Researcher: The target is ribulose-phosphate 3-epimerase from Eubacteriales: MFLILPSLASSNLAALGEQAARVRSAGYLHLDIEDGNFSPGITFGPDTVKLLRDYTDAELDAHLMVTDPESYIEELRDYGVRSIAVHLESSRYPSRALNKICQAGMRPGLALNYKTPVAEAVPYADLAEYVLLLTNESDCAGIKFKPYSLDRVMELRRLAPAGCEIWVDGGVTPENLPLLAAAGADRAVMGRAVFSAADPAARIRELAALAAAAKEESHV

The starting design is a 63-residue minibinder: MSAKEKELNAMVEELAALVEKQPEEYKKYYKAIVVALRAFVKNGNYKTARDVLEYLIKKFRAQ

A model of the two together, with the target as the first chain:
Amino acid sequence: MFLILPSLASSNLAALGEQAARVRSAGYLHLDIEDGNFSPGITFGPDTVKLLRDYTDAELDAHLMVTDPESYIEELRDYGVRSIAVHLESSRYPSRALNKICQAGMRPGLALNYKTPVAEAVPYADLAEYVLLLTNESDCAGIKFKPYSLDRVMELRRLAPAGCEIWVDGGVTPENLPLLAAAGADRAVMGRAVFSAADPAARIRELAALAAAAKEESHV
Amino acid sequence: MSAKEKELNAMVEELAALVEKQPEEYKKYYKAIVVALRAFVKNGNYKTARDVLEYLIKKFRAQ
């Protein structure tokens, strides 16, 4: 089964609780936490995550685009986050951050910016349950999909342990999703394609089916 | 079959042949991409199919 992780940051930021409720049946909610320093934008922080528990029982998945990711881990655990991705590029001590996530009882993920060669994940991949691979630059809406992103997914699949999942994020569209799935991705973070739909929950099911079909036909 | 669809199907067949020459560790993923590209051409998703086909064919011809 291929999972679509709805990105709440691509929804109506003035109504996050209502937006989270619209996709509750997907069972997952992706939370891009951006501090305006590591990432050019500011989205929302742990206080928002705490409040979202009133609107959804979905599994909460945090993506920390922040300059000090370790300072968020314990607070996010306390708010019921299940998985945290920390960026290689913002972590002075990536093994320490990943271990801290794991010891707090959450799934540790390693995030890589588009410019970062996937081979740089290798020293840490045994400490991560997944790698979150950005297939576009952070917060760069409107940048076209580059077929080179397929090579990045395939190379990461080759280099990473078999049990390490590959999640793709950044400019994932209905058009490129089946290609990314065929290249070996296991999950996709999708925002605008989901929240622009009149029925986002139905859109998530359609996209998941599209990706699953691409993997089954290609036996990957 | 339109001329555009015929051209793209020919590109898919060229890519499929080039993929058979690739190392085994990559071959199954490239074969998966070929299957997805066939579906793109059949469903009229010509621009995305062409962009990926041109990229991969150029890459493998340069080897």

How does it sit?

Modeller: All structures and binding outcomes here are computed, not measured. The binder rests its second and third helices on a mostly helical patch of the target. From helix 2, Y29, I33, L37 and F40 cover a largely nonpolar stretch including the target's L150, M154, P178, L179 and A183. From helix 3, V52 and Y55 lie against the target's P147. Binder residues Y30, Y55 and K59 make polar contacts with the target's D151, while E25 and Y26 engage its R158.

Researcher: Can I order L37N without worrying about losing binding?

Modeller: No, predicted binding drops. Leucine at this helix 2 position packs against the target's L179, which asparagine hardly reaches. A shorter, polar side chain is probably a poor partner for that hydrophobic surface. The starting design remains the parent sequence.

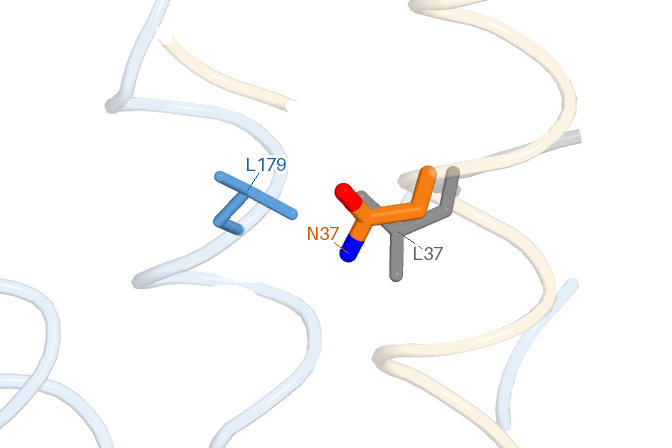
L37N beside the target's L179, with the old side chain in gray, the new one in orange and target residues in blue. Only one of the repeated predictions is pictured each time, with dashes for its possible hydrogen bonds; the discussion ignores those that don't recur across predictions.

Researcher: Would the binder bind better or worse after Y29H?

Modeller: Better, by prediction. In helix 2, tyrosine lies against the target's M154, R157, A183 and G184. Histidine keeps M154 and A183 and adds hydrogen bonds to the backbone of A182 and A183. Its smaller ring carries nitrogens that can donate to backbone carbonyls, which may explain the gain. Y29H joins the parent sequence.

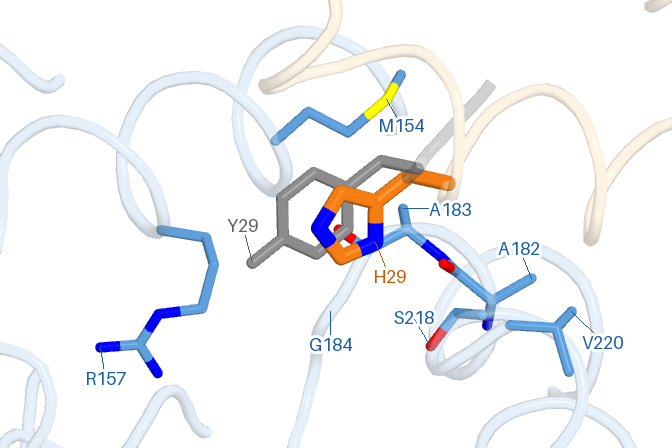
Y29H among target residues including M154, R157, A182, A183 and G184.

Researcher: Would Y55H help or hurt the interaction with the target?

Modeller: Neither, really, in the predictions. Like tyrosine, histidine at this helix 3 position packs against the target's P147, Y148 and D151 and hydrogen-bonds to D151, although a few polar contacts change elsewhere. Either polar ring seems able to do the job. The parent sequence keeps Y55.

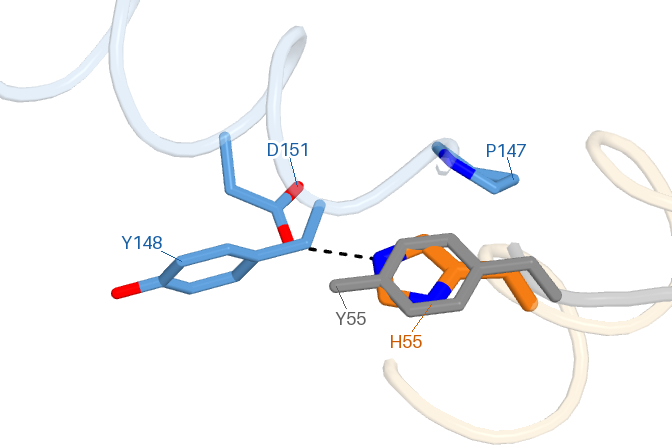
Y55H with the target's P147, Y148 and D151.

Researcher: Tell me if Y30F compromises binding.

Modeller: Yes, it is predicted to. Phenylalanine preserves the packing between helix 2 and the target's M154, but lacks the hydroxyl that hydrogen-bonds to the target's D151. Losing that bond is the likely cost, so Y30 stays.

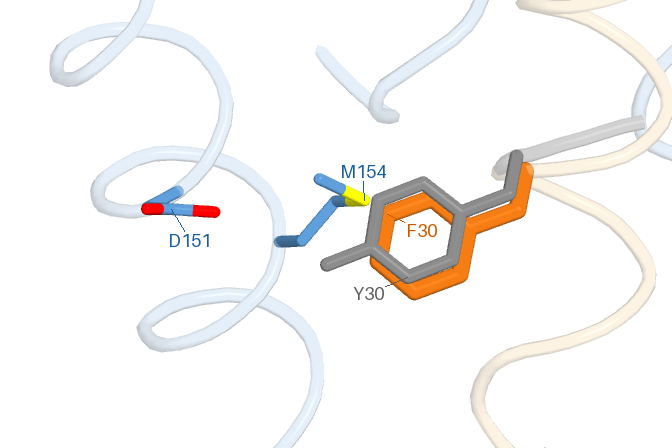
Y30F next to the target's D151 and M154.

Researcher: Is V52G safe to order?

Modeller: No, predicted binding falls sharply. Valine in helix 3 sits against the target's P147, whereas the glycine variant cannot be placed reliably on the target. Glycine removes the nonpolar side chain and tends to destabilize helices, and either effect could be responsible. V52 stays.

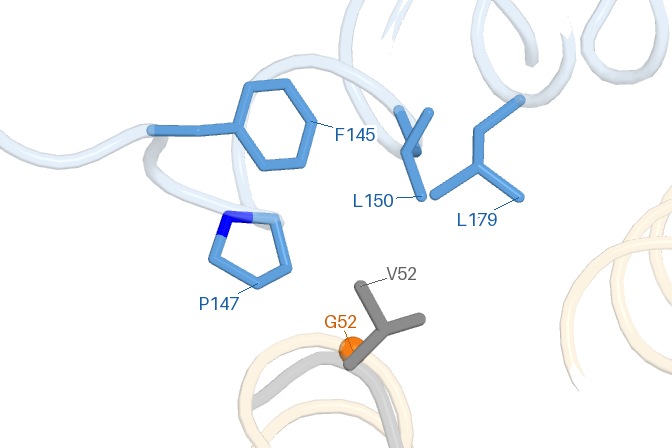
V52G near the target's F145, P147, L150 and L179.

Researcher: Is binding better or worse after K59Y?

Modeller: Much worse, the predictions say. Lysine in helix 3 forms a salt bridge with the target's D151, and with tyrosine no dependable binding arrangement emerges. A bulky neutral ring cannot replace the charge pairing, which plausibly accounts for the loss. The parent sequence keeps K59.

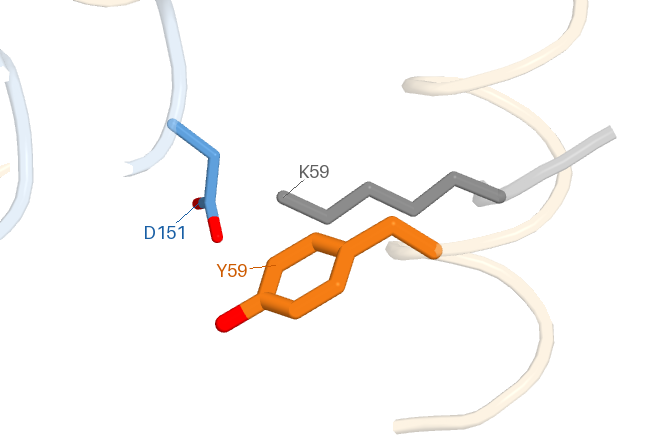
K59Y and the target's D151.

Researcher: Does E25K help or hurt?

Modeller: Neither, as modelled. Glutamate in helix 2 forms a salt bridge with the target's R158, while lysine only grazes it. The binder's Y26 and H29 also lose hydrogen bonds, though new contacts appear nearby. Tolerating a charge reversal suggests that this salt bridge contributes little. The substitution is not carried forward.

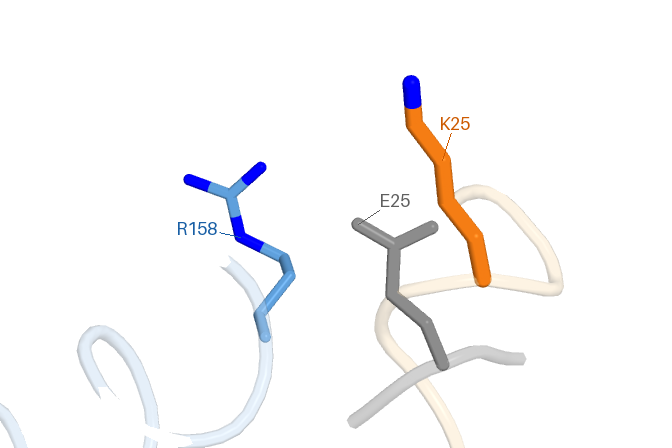
E25K beside the target's R158.

Researcher: Tell me whether Y55S compromises binding.

Modeller: Yes, severely, according to the prediction. The variant has no trustworthy placement on the target. Serine has a hydroxyl but is too short to reproduce tyrosine's coverage of the target's P147, Y148 and D151. Since histidine is tolerated, the ring probably matters. Y55 stays.

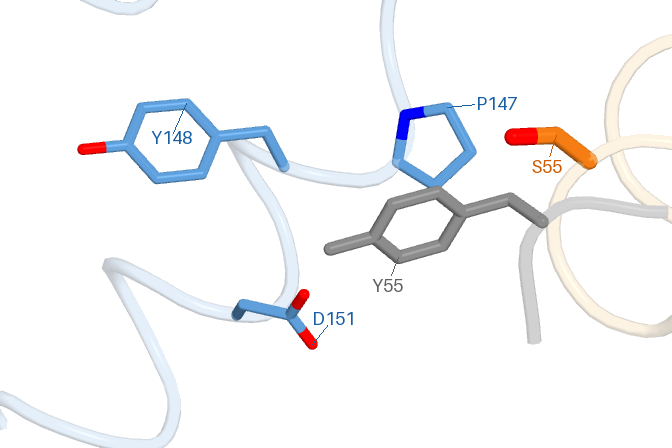
Y55S with the target's P147, Y148 and D151.

Researcher: Can I order I33R/V35A without losing binding?

Modeller: No, expect a large drop. In helix 2, I33 touches the target's M154 and V35 its E217, but the variant's position on the target is uncertain. Arginine brings a long, charged side chain to a nonpolar contact, and alanine offers less surface than valine. Either could contribute, and neither is kept.

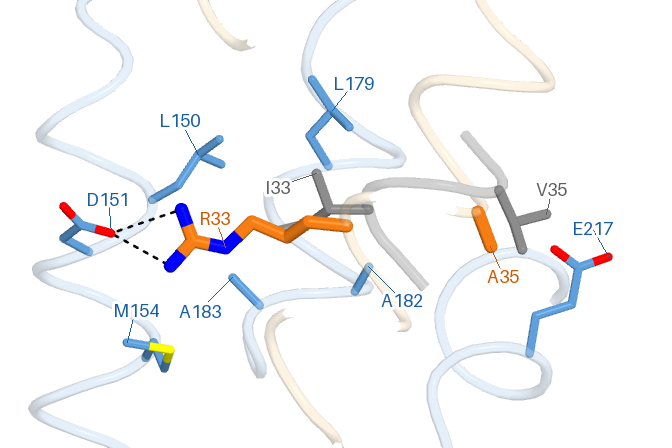
I33R/V35A with target residues including L150, M154, L179 and E217.

Researcher: Would the binder do better or worse with L56G?

Modeller: Worse, in the model. Leucine in helix 3 only brushes the target's D151, and glycine makes no consistent contact. So little direct contact is lost that I suspect a less stable helix or weaker packing within the binder. L56 stays.

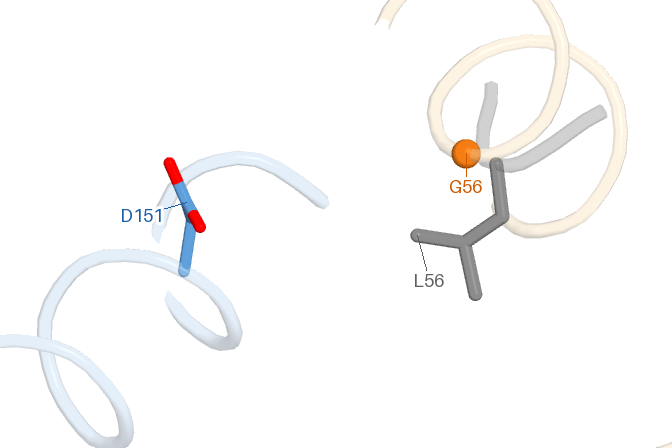
L56G near the target's D151.

Researcher: Would N9L help or hurt?

Modeller: It is predicted to help. Position 9 is in helix 1, and neither residue there contacts the target consistently. Elsewhere, the binder's V52 gains the target's F145, while I33 loses M154. These shifts do not clearly explain the gain, though leucine favors helices more than asparagine and might steady the fold. The parent sequence now carries N9L/Y29H.

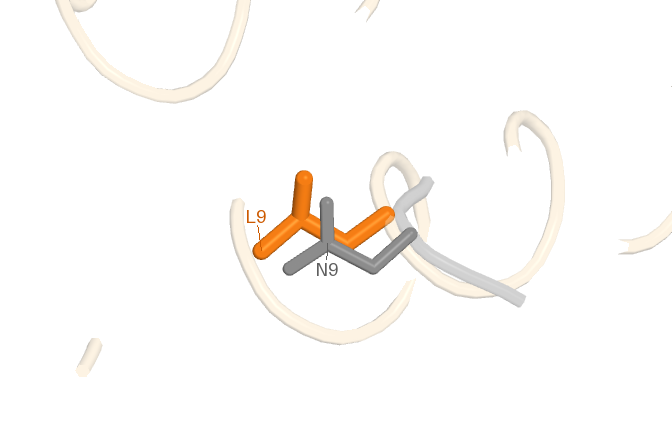
N9L, with no target residue close enough to be drawn.

Researcher: Tell me if H29F/D51W compromises binding.

Modeller: Yes, the computed loss is large. Phenylalanine packs against the target much as the original Y29 does, but gives up histidine's hydrogen bond to the backbone of A182. In helix 3, tryptophan trades a salt bridge with the target's K144 for packing along K144 to P147, and neighboring binder residue V52 loses F145 and L150. The added bulk apparently does not make up for those losses, but I cannot divide the blame. Neither substitution is kept.

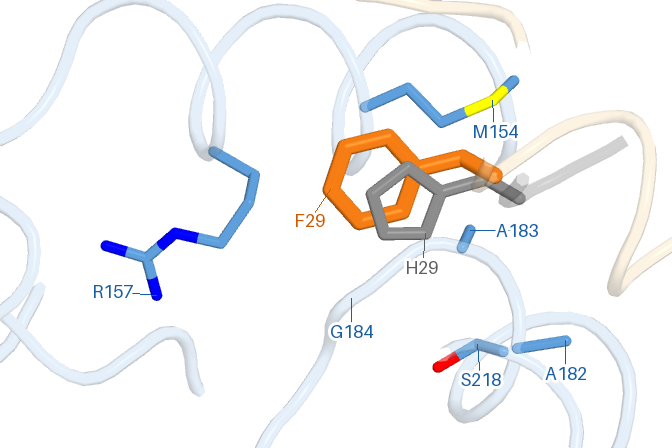
H29F among target residues including M154, R157, A182, A183 and G184.

Researcher: Could I order A32G/Y55L and still keep binding?

Modeller: No, binding is predicted to be far weaker. Alanine in helix 2 fits against the target's A182, E217 and S218, while glycine only skims A182 and S218. Leucine at 55 retains the target's P147 but loses Y148 and D151, including the hydrogen bond. Both thin out the interface and could share responsibility. The parent sequence is unchanged.

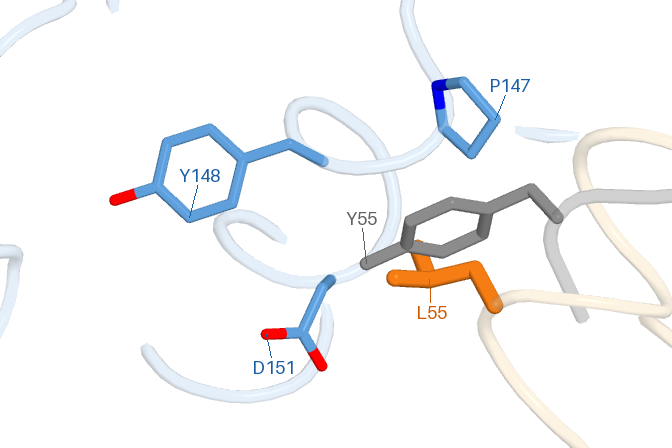
Y55L with the target's P147, Y148 and D151.

Researcher: Better or worse binding after K28R?

Modeller: Neither, predicted binding is similar. Both residues at this helix 2 position touch the target's S218, and arginine adds a hydrogen bond to its backbone. That bond seems to be worth little, perhaps because water competes for it. K28 stays.

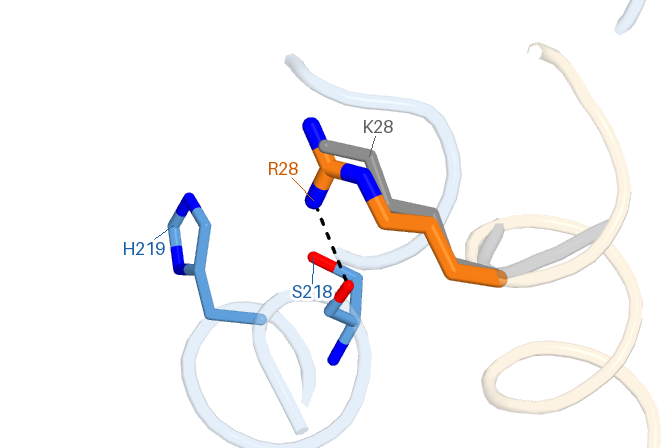
K28R beside the target's S218 and H219.

Researcher: Would K4E/F40L help or hurt the interaction?

Modeller: Help, and by a large predicted margin. Position 4 in helix 1 has no lasting target contact with either residue. In helix 2, leucine keeps phenylalanine's contacts with the target's E175 and L179 but gives up P178. The binder's A36 now meets P178, N45 reaches E175, and I33 regains M154. The smaller side chain may let the helix settle closer, while glutamate near the start of helix 1 may stabilize it. Their separate contributions are unknown, and both enter the parent sequence.

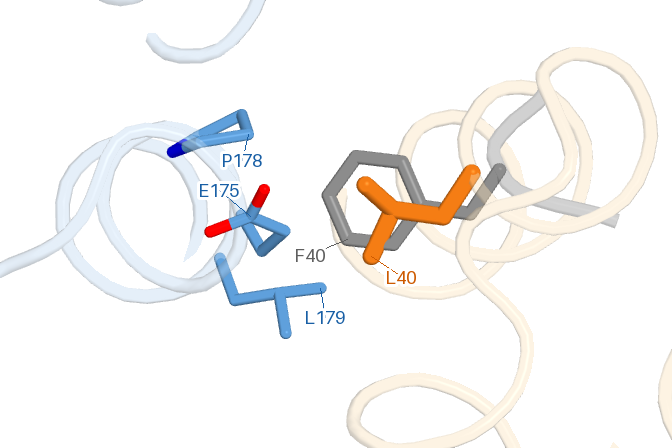
F40L with the target's E175, P178 and L179.

Researcher: Tell me whether E25F compromises binding.

Modeller: No, predicted binding is intact. Glutamate here packs against the target's R158 without the earlier salt bridge. Phenylalanine touches both R157 and R158, while the binder's I33 loses M154. With lysine also tolerated, position 25 looks permissive. The parent sequence keeps E25.

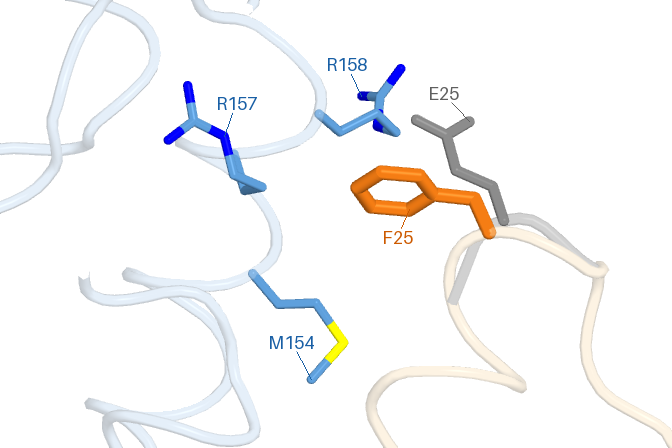
E25F near the target's M154, R157 and R158.

Researcher: Can I order N45L/Y55L without worrying about binding?

Modeller: No, the predicted drop is large. Position 45, in the loop between helices 2 and 3, touches the target's E175 with either residue. Leucine at 55 again keeps only the target's P147, losing Y148 and D151, and the binder's V52 comes off P147. Both variants containing Y55L fare badly, which casts suspicion on it, although neither isolates it. Both substitutions are left out.

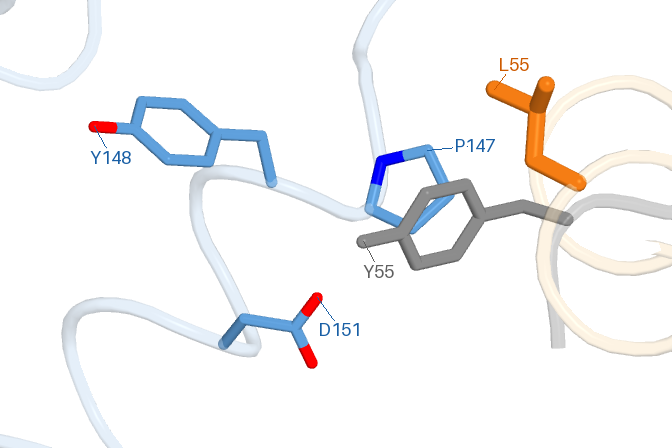
Y55L alongside the target's P147, Y148 and D151.

Researcher: Which design is best overall?

Modeller: The one carrying K4E/N9L/Y29H/F40L, which has a confidently modelled interface and is predicted to bind far better than the start: MSAEEKELLAMVEELAALVEKQPEEYKKHYKAIVVALRALVKNGNYKTARDVLEYLIKKFRAQ

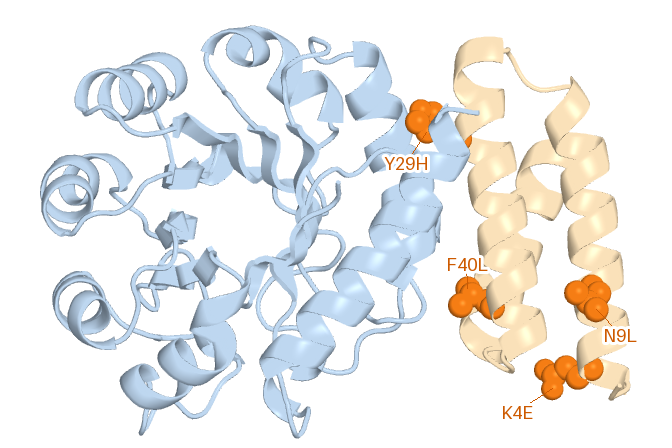
The whole final complex, with the target in pale blue, the binder in pale orange and the side chains that differ from the start as orange spheres.

Researcher: What does this target want from a binder?

Modeller: The predictions favor nonpolar packing with well-placed polar partners. On binder helix 2, that means a hydrophobic L37 against the target's L179, and H29 hydrogen-bonding to the backbone of A182 and A183. Tyrosine is preferred over phenylalanine at 30, although its hydrogen bond to the target's D151 is not seen in the final model. The binder's A32, I33 and L40 complete this face, with the evidence for each coming from paired substitutions.

On binder helix 3, the predictions favor a nonpolar V52 against the target's P147, a hydrogen-bonding ring such as tyrosine or histidine at 55, and a positive K59 paired with the target's D151. Binder positions 25 and 28 tolerate the changes tried, and helix 1 can matter without touching the target, as N9L suggests.

The modelled losses argue against glycine at 52 or 56, a small polar residue at 37 or 55, and removing the binder's polar partners for D151. Extra contacts alone do not reliably improve predicted binding.